Side-chain changes in an antibody Fv against ribonuclease VapC

The most distinctive residue of this site on the bacterial ribonuclease VapC is a loop glutamate that both variable domains of the starting antibody reach. All structures and binding outcomes here are computed predictions, and none has been measured experimentally.

Target sequence: MNVVDSSGWLEYFADGPNAQFFAGAIEATDKLLVPAISVAEVFKRVLQQRSEDEALQAVALMRQGTMVELDFSLALHAAKLGHELKLPLADSIILATARAHDATLFTQDSDFEGIEGVQFISKQP

Starting Fv: VH: EVQLVQSGAEVKKPGSSVKVSCKASGGTFINYAASWVRQAPGQGLEWMGGINSKKDIINYAQKFQGRVTITADESTSTAYMELSSLRSEDTAVYYCARLFTNDGGISYWSWGQGTLVTVSS VL: NFMLTQPHSVSESPGKTVTISCTRSSGDIRYYPLYWYQQRPGSAPTTVIYRGRPGDSGVPDRFSGSIDSSSNSASLTISGLKTEDEADYYCQSSDDNVYYRVFGGGTKLTVL

Predicted complex (target, then binder):
């Protein structure tokens, strides 16, 4: 099972230098888990940078994976992880989602560098 | 190929201190993170503490709190563990573990060869 | 504070399958790192499995890991057992309330 954070989704949609790093996880939709918070983050970013039509197309592609909602138990564990690992709240929710489902988290966000079980690539200039 | 090389074996007297080094070379590694583990003769693995200096996280097992100091020197890719007020029950092999990034971009702990510290009068 | 409990020893014949358990006493095992380490006599431990993935590129496919949330336990499964698999095996995890790591007591695998 795979999870991609919003940094990876945006890289993939932009066909950026690291798009190929994320393509395998995103395109294997039968193994793709999508945290609901990532939908919100990607929609907001694409809406700001492009248009609502393009934002809707982006999240429609994300919905081809299995959506994972933030329930009470996941919220509490995310808060604990973020406190211990000094992560922003959204990153904590994404990491907790991946761990709850034994999934690999794919990212280029440096907040995740050095966190166990995360597949990290540095952004290219 | 990634290598972890620890400093050599030491013989110490009770009440003294020991400082073990662990240098990473080759490959891609996380130079700000290290973990230290010991193993007494015939015993299991015992976690002592770890550091992630980029996130300002330093953790010590309660058993060693006040006696252990763990540091990482990013410029030399070397981590250190210092254990003070040594006792005979501190006789053990001391392992460092460093966080390495494999070809797939996934980070795993890799272990040094171990350093035997013998505490005897 | 939590403990990881492993059986003290297991044994099985070459070519068979063995499973080593690791039960976490408190906290949901799914949310924490879980490693399996192999230690041959006189050698440093090596990472065999992280959660369900091989730890290093040299780990044979016959090694697999799993997590059972209902029993709050992890399992290391070694299929096609070989004499070179004879070693001590340790699980390791952490706790988000106390941010240090804990090892299981270790399991001695004997290949008869």
């Amino acid at each position: 099972m795979n999870v991609v954070d919003s940094s990876g989704w945006l890289e993939y949609f932009a066909d950026g230098p690291n798009a190929q790093f994320f393509a395998g996880a995103i395109e294997a939709t039968d193994k793709l888990l999508v945290p609901a918070i990532s939908v919100a983050e990607v929609f907001k970013r694409v809406l700001q940078q492009r248009s609502e039509d393009e934002a809707l197309q982006a999240v429609a592609l994300m919905r081809q994976g299995t959506m994972v909602e933030l329930d009470f138990s996941l919220a509490l564990h995310a808060a604990k992880l973020g406190h211990e690992l000094k992560l922003p709240l959204a990153d904590s929710i994404i990491l907790a989602t991946a761990r709850a489902h034994d999934a690999t988290l794919f990212t280029q966000d440096s907040d995740f560098e050095g966190i166990e079980g995360v597949q990290f690539i540095s952004k290219q200039p | 190929e990634v290598q972890l090389v620890q400093s050599g074996a030491e013989v110490k007297k009770p009440g003294s201190s020991v400082k073990v080094s662990c240098k990473a070379s080759g490959g891609t590694f996380i130079n700000y993170a290290a973990s230290w583990v010991r193993q007494a003769p015939g015993q299991g693995l015992e976690w002592m503490g770890g550091i992630n200096s980029k996130k300002d996280i330093i953790n010590y097992a309660q058993k060693f709190q006040g006696r252990v100091t763990i540091t990482a020197d990013e410029s030399t890719s070397t981590a250190y563990m210092e254990l003070s007020s040594l006792r005979s029950e501190d006789t053990a092999v001391y392992y460092c573990a460093r966080l390495f990034t494999n070809d797939g971009g996934i980070s795993y702990w890799s272990w040094g060869q171990g350093t035997l510290v013998t505490v005897s009068s | 504070n939590f403990m990881l409990t492993q059986p003290h020893s297991v044994s099985e014949s070459p070519g068979k399958t063995v499973t080593i358990s690791c039960t976490r006493s408190s906290g949901d095992i799914r949310y924490y790192p879980l490693y399996w380490y192999q230690q041959r006599p006189g050698s440093a431990p090596t990472t065999v499995i992280y959660r369900g993935r091989p730890g290093d590129s040299g780990v044979p496919d016959r090694f697999s890991g799993s997590i059972d949330s209902s029993s709050n336990s992890a399992s290391l499964t070694i299929s096609g057992l070989k004499t070179e698999d004879e070693a001590d095996y340790y699980c390791q995890s952490s706790d988000d309330n106390v941010y240090y790591r804990v090892f299981g007591g270790g399991t001695k695998l004997t290949v008869l």

Binder residues carry a VH or VL label, and unlabelled residues belong to the target. Numbering is sequential along each chain and follows no antibody scheme. The glutamate is Glu116, which forms a salt bridge with VL Arg101 and hydrogen bonds with VH Trp109 and VL Tyr35. Each trial is built on and compared with the baseline, meaning the best design so far.

1. VL Tyr31Glu replaces a CDR-L1 ring that rests against Leu74, His77, Ala96 and Ala100. If this change is made, binding is likely to be far poorer. The Fv can no longer be placed reliably, probably because this largely nonpolar patch cannot repay a carboxylate for losing its water.

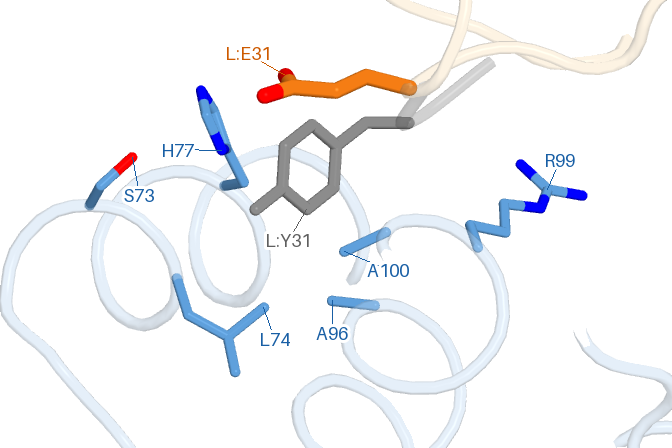
VL Tyr31Glu near Leu74, His77 and Ala100, with the old side chain gray, the new one orange and target residues blue. Only one of the repeated predictions is pictured each time, with dashes for its possible hydrogen bonds; the text goes by what most predictions agree on, which may be fewer bonds.

2. VH Lys54Leu changes the CDR-H2 lysine that forms a salt bridge with Glu113. Relative to the baseline, predicted binding deteriorates sharply, and no dependable complex emerges. Leucine keeps a hydrocarbon chain but has no charge, which suggests that the ion pair matters.

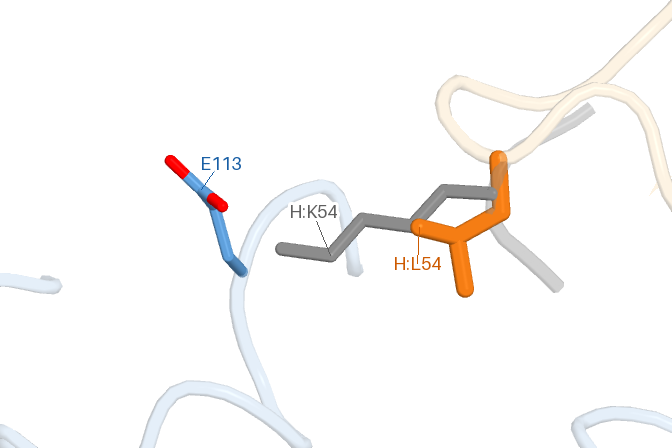
VH Lys54Leu beside Glu113, with the variant laid onto the earlier design's pose.

3. VL Tyr31His puts a smaller ring in place of the tyrosine lying on Leu74, His77, Ala96 and Ala100. With it installed, the Fv is expected to be a far inferior binder. Its placement is uncertain, but histidine is quite polar, so aromaticity alone seems insufficient for this patch.

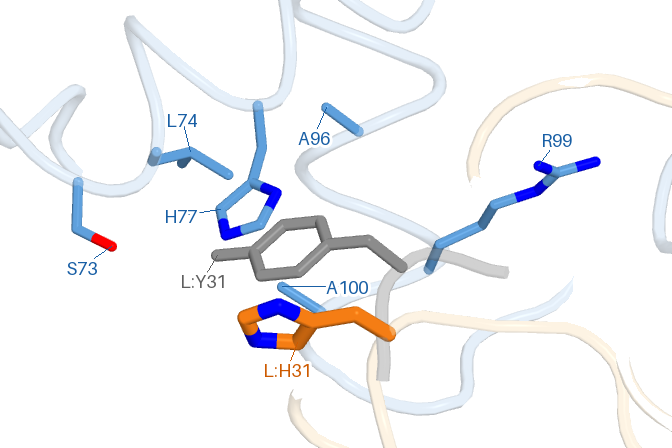
VL Tyr31His among Leu74, His77, Ala96 and Ala100.

4. VL Pro33Leu alters a CDR-L1 proline nestled against Arg99 and Glu116. In the prediction, this seems to hurt binding badly. There is no trustworthy structure to inspect, though leucine may both crowd the spot and relax a loop that proline restrains.

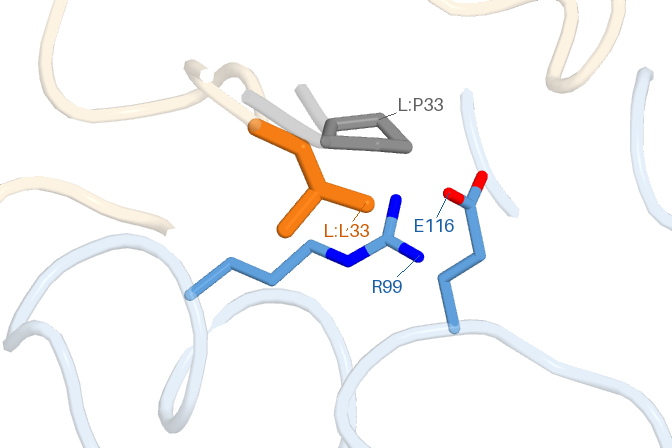
VL Pro33Leu next to Arg99 and Glu116.

5. VH Ile106Leu comes with VL Pro33Phe/Gly52Asp. The isoleucine contacts Gln119, the proline meets Arg99 and Glu116, and the glycine grazes Asp102. Following these changes, the modelled complex is much less stable and has no settled geometry. A bulky ring replacing proline and an acid beside Asp102 are both plausible causes, which this trial cannot separate.

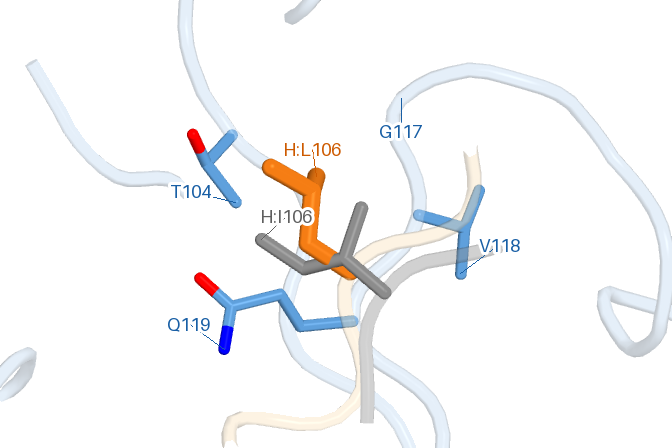
VH Ile106Leu near Gly117, Val118 and Gln119.

6. VH Phe29Arg/Thr101Asn/Ile106Leu changes two residues without lasting target contact, plus the CDR-H3 isoleucine on Gln119. With these changes made, binding is likely to be better, and this becomes the baseline. VH Leu106 spans Gly117, Val118 and Gln119, VH Asn101 brushes Glu113, Gly114 and Phe120, and VH Arg29 has no steady partner. The unchanged VH Asp103 now meets Ile121 and hydrogen-bonds to Ser122. CDR-H3 may sit better along the target strand, though no single change can take the credit.

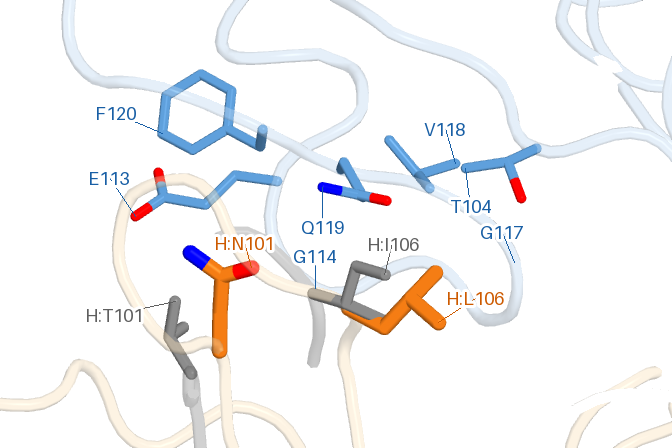
VH Thr101Asn/Ile106Leu with Glu113, Gly114 and Gly117 through Phe120.

7. VH Tyr32His is combined with VL Tyr32Leu/Arg101Asp. The VH tyrosine leans on and hydrogen-bonds to Glu113, the VL tyrosine skims His77, and the arginine pairs with Glu116. Against the baseline, computed binding deteriorates severely. The arrangement is unresolved, but a likely contributor is the charge reversal, which would turn attraction to Glu116 into repulsion.

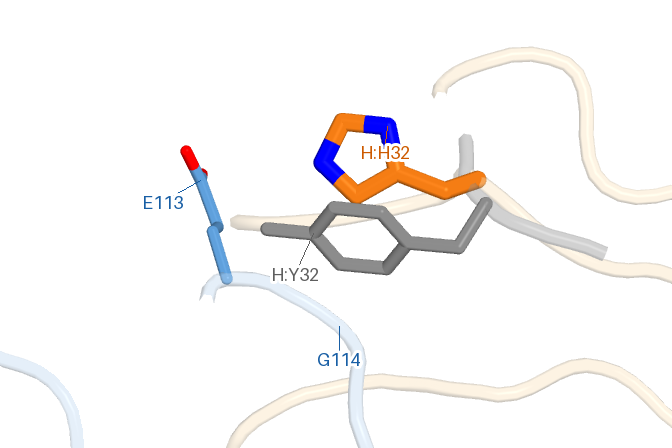
VH Tyr32His beside Glu113 and Gly114.

8. VL Asn97Tyr replaces a CDR-L3 asparagine that only just reaches Glu84. With tyrosine installed, the Fv is predicted to be a superior binder, and the change is carried forward. The new residue lies against Glu84 on a target helix. Its broad ring presumably covers surface that the short amide leaves open.

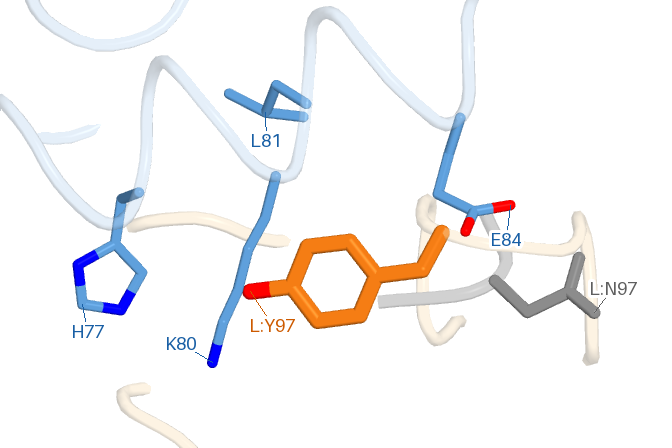
VL Asn97Tyr with His77, Lys80, Leu81 and Glu84.

9. VH Tyr32Leu/Lys55Ala joins VL Arg53His. The tyrosine hydrogen-bonds to Glu113, and the lysine to the backbones of Leu85 and Asp111 and, through its own backbone, to Lys86. The arginine pairs with Asp102 and hydrogen-bonds to Thr104. After these changes, the predicted complex is less stable. Both new VH residues lose steady contact, while VL His53 keeps only the Thr104 bond. The links from VH Lys54 to Glu113 and VH Gly104 to Gln119 also disappear, suggesting that the loosening spreads beyond the changed positions.

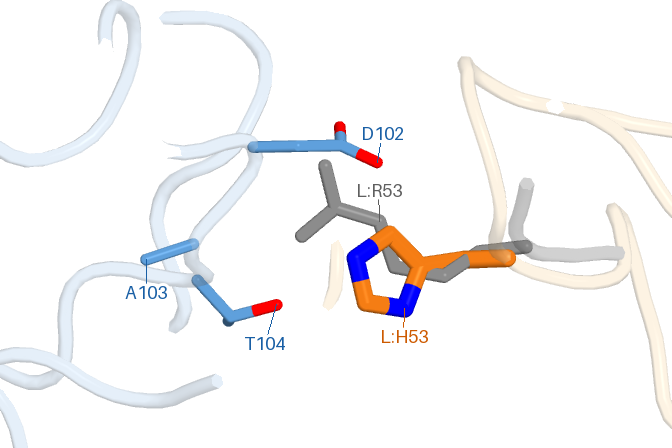
VL Arg53His near Asp102, Ala103 and Thr104.

10. VH Gly104Trp accompanies VL Tyr35Arg/Arg53Gln. The glycine's backbone hydrogen-bonds to Gln119 and Phe120, the tyrosine touches Glu116, and the arginine holds Asp102 and Thr104. As modelled, the set seems to hurt binding greatly. VL Arg35 gains a salt bridge to Glu116 and VL Tyr32 settles against His77, but VH Trp104 loses the Phe120 bond and VL Gln53 disengages. A new ion pair apparently cannot offset the accompanying losses.

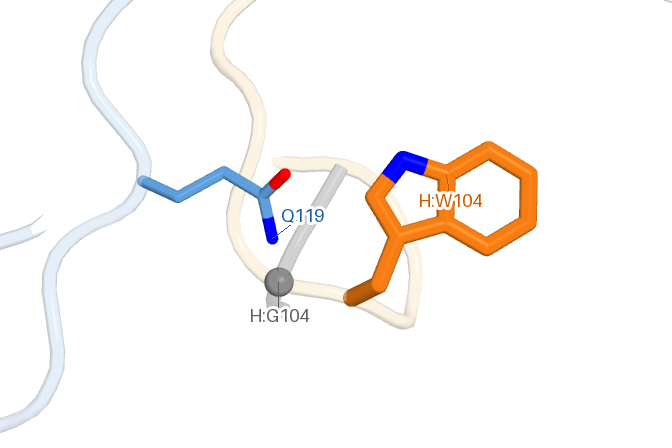
VH Gly104Trp beside Gln119, with the old binder laid onto the new pose.

11. VH Lys55Gln is paired with VL Arg51Leu/Val98Tyr. The lysine engages Leu85, Lys86 and Asp111, the arginine forms a salt bridge with Asp102, and the valine lightly contacts Glu84. If these changes are made, binding is likely to be much poorer. No reliable contacts can be read, though removing two positive charges near target acids is a reasonable suspect.

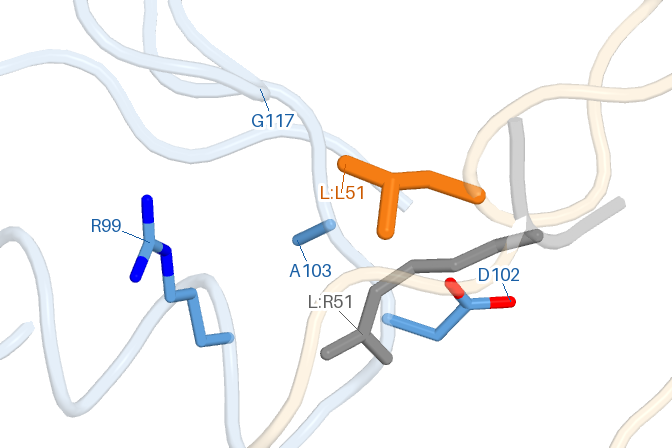
VL Arg51Leu near Arg99, Asp102 and Ala103.

12. VL Tyr31Phe/Tyr50Arg/Asp96Glu changes the ring on Leu74, His77 and Ala100, a framework tyrosine against Glu116 and Gly117, and an aspartate just reaching Glu84. Relative to the baseline, predicted binding falls steeply. VL Phe31 keeps the patch, adding Ala96 and a backbone hydrogen bond to Arg99. VL Glu96 meets Lys80 and VH Trp109 presses against Glu116, but VL Arg50 finds no stable partner. Losing the framework ring is the likeliest cause, although it is not tested alone.

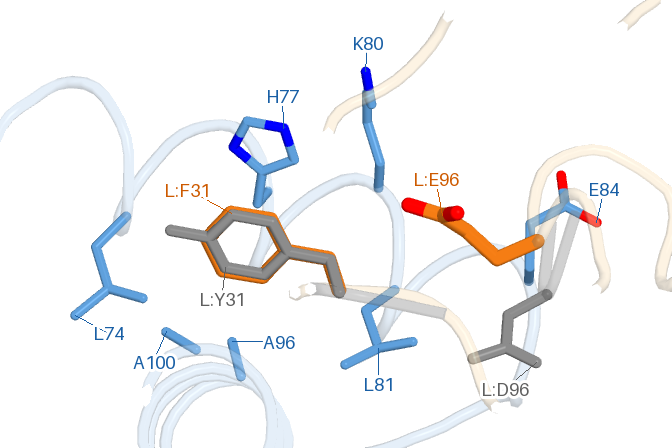
VL Tyr31Phe/Asp96Glu with Leu74, His77, Lys80, Glu84 and Ala100.

13. VH Ile57His/Leu106Ser comes with VL Tyr31Ser. The isoleucine grazes Glu84 and Lys86, the leucine covers Gly117 through Gln119, and the tyrosine sits on Leu74, His77 and Ala100. With these installed, the Fv is expected to be a far inferior binder. Its position is unclear, but small polar serines would plausibly leave both covered surfaces underfilled.

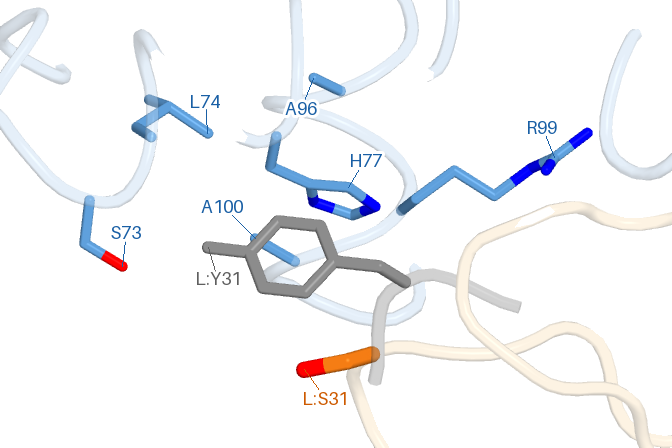
VL Tyr31Ser facing Leu74, His77, Ala96 and Ala100.

14. VH Gly105Ala is combined with VL Arg53Phe/Tyr97Asn. The glycine skims Val118 through Phe120, the arginine bonds to Asp102 and Thr104, and the tyrosine lies on Glu84. Following these changes, the computed complex is far less stable. VH Ala105 keeps the same light contacts, VL Phe53 merely rests on Thr104, and VL Asn97 hardly reaches Glu84, which VL Val98 now contacts. Elsewhere, VH Gly104 loses its Gln119 bond, VL Tyr31 leaves Leu74, and VL Arg51 fits less closely against Asp102. The lost polar bonds and the reversal of trial 8 probably both contribute.

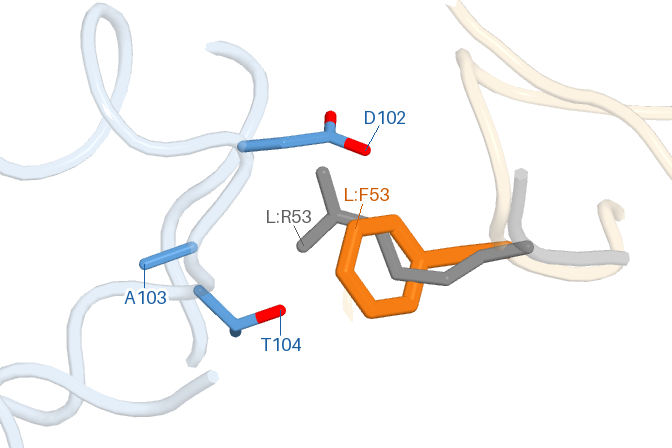
VL Arg53Phe beside Asp102, Ala103 and Thr104.

15. VL Arg30Ile/Tyr31Met/Gly52Ser changes an arginine touching Ala100, the tyrosine on Leu74, His77 and Ala100, and the glycine grazing Asp102. In the prediction, this seems to help binding, and all three changes are kept. VL Ile30 contacts Ala100 and Asp102, and VL Ser52 hydrogen-bonds to Asp102. VL Met31 gives up Leu74 but fits against His77, Ala96, Arg99 and Ala100, with a backbone hydrogen bond to Arg99. VL Asp28 gains a bond to His77, VL Arg53 reaches Ala103 and VH Lys55 meets Ile115, while VL Arg51 loses close packing with Asp102. A flexible nonpolar chain and a small hydrogen-bond donor may suit these surfaces, but their separate effects are unknown.

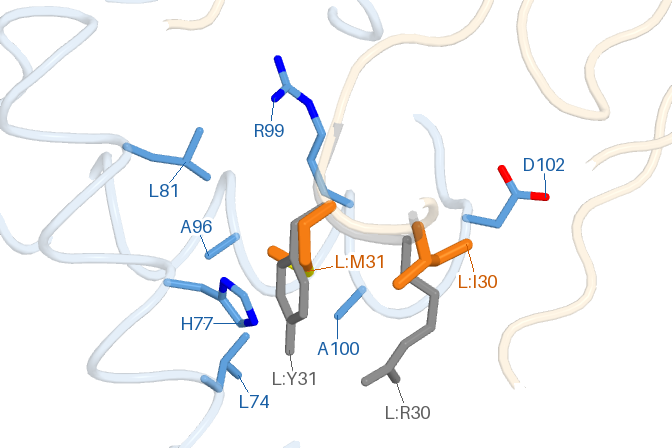
VL Arg30Ile/Tyr31Met with His77, Ala96, Arg99, Ala100 and Asp102.

The best design of the series is that of trial 15, which is predicted to bind far better than the start. It carries VH Phe29Arg/Thr101Asn/Ile106Leu and VL Arg30Ile/Tyr31Met/Gly52Ser/Asn97Tyr.

Final Fv: VH: EVQLVQSGAEVKKPGSSVKVSCKASGGTRINYAASWVRQAPGQGLEWMGGINSKKDIINYAQKFQGRVTITADESTSTAYMELSSLRSEDTAVYYCARLFNNDGGLSYWSWGQGTLVTVSS VL: NFMLTQPHSVSESPGKTVTISCTRSSGDIIMYPLYWYQQRPGSAPTTVIYRSRPGDSGVPDRFSGSIDSSSNSASLTISGLKTEDEADYYCQSSDDYVYYRVFGGGTKLTVL

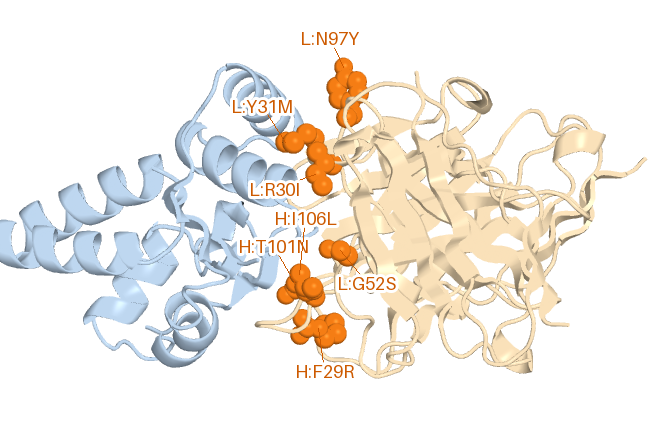
The whole final complex, with the target pale blue, the binder pale orange and side chains that differ from the start as orange spheres.

For this target, the predictions favor positive charges and hydrogen-bond donors around the loop acids. That means VH Lys54 and VH Tyr32 at Glu113; VL Arg101, VL Tyr35 and VH Trp109 at Glu116; and VL Arg51, VL Ser52 and VL Arg53 at Asp102. They also favor a sizeable nonpolar side chain such as methionine at VL 31, proline at VL 33, and tyrosines at VL 50 and VL 97. VH Gly104 and VH Leu106 supply backbone bonds and packing along the target strand, while the long VH Lys55 reaches the backbone of Asp111.

The predictions disfavor removing or reversing those positive charges, putting small polar or charged residues at VL 31, and adding bulk at VL 33. The evidence is most direct for VH 54, VL 31, VL 33 and VL 97, each of which is changed alone. The other preferences, including methionine itself, are inferred from combined changes and modelled contacts.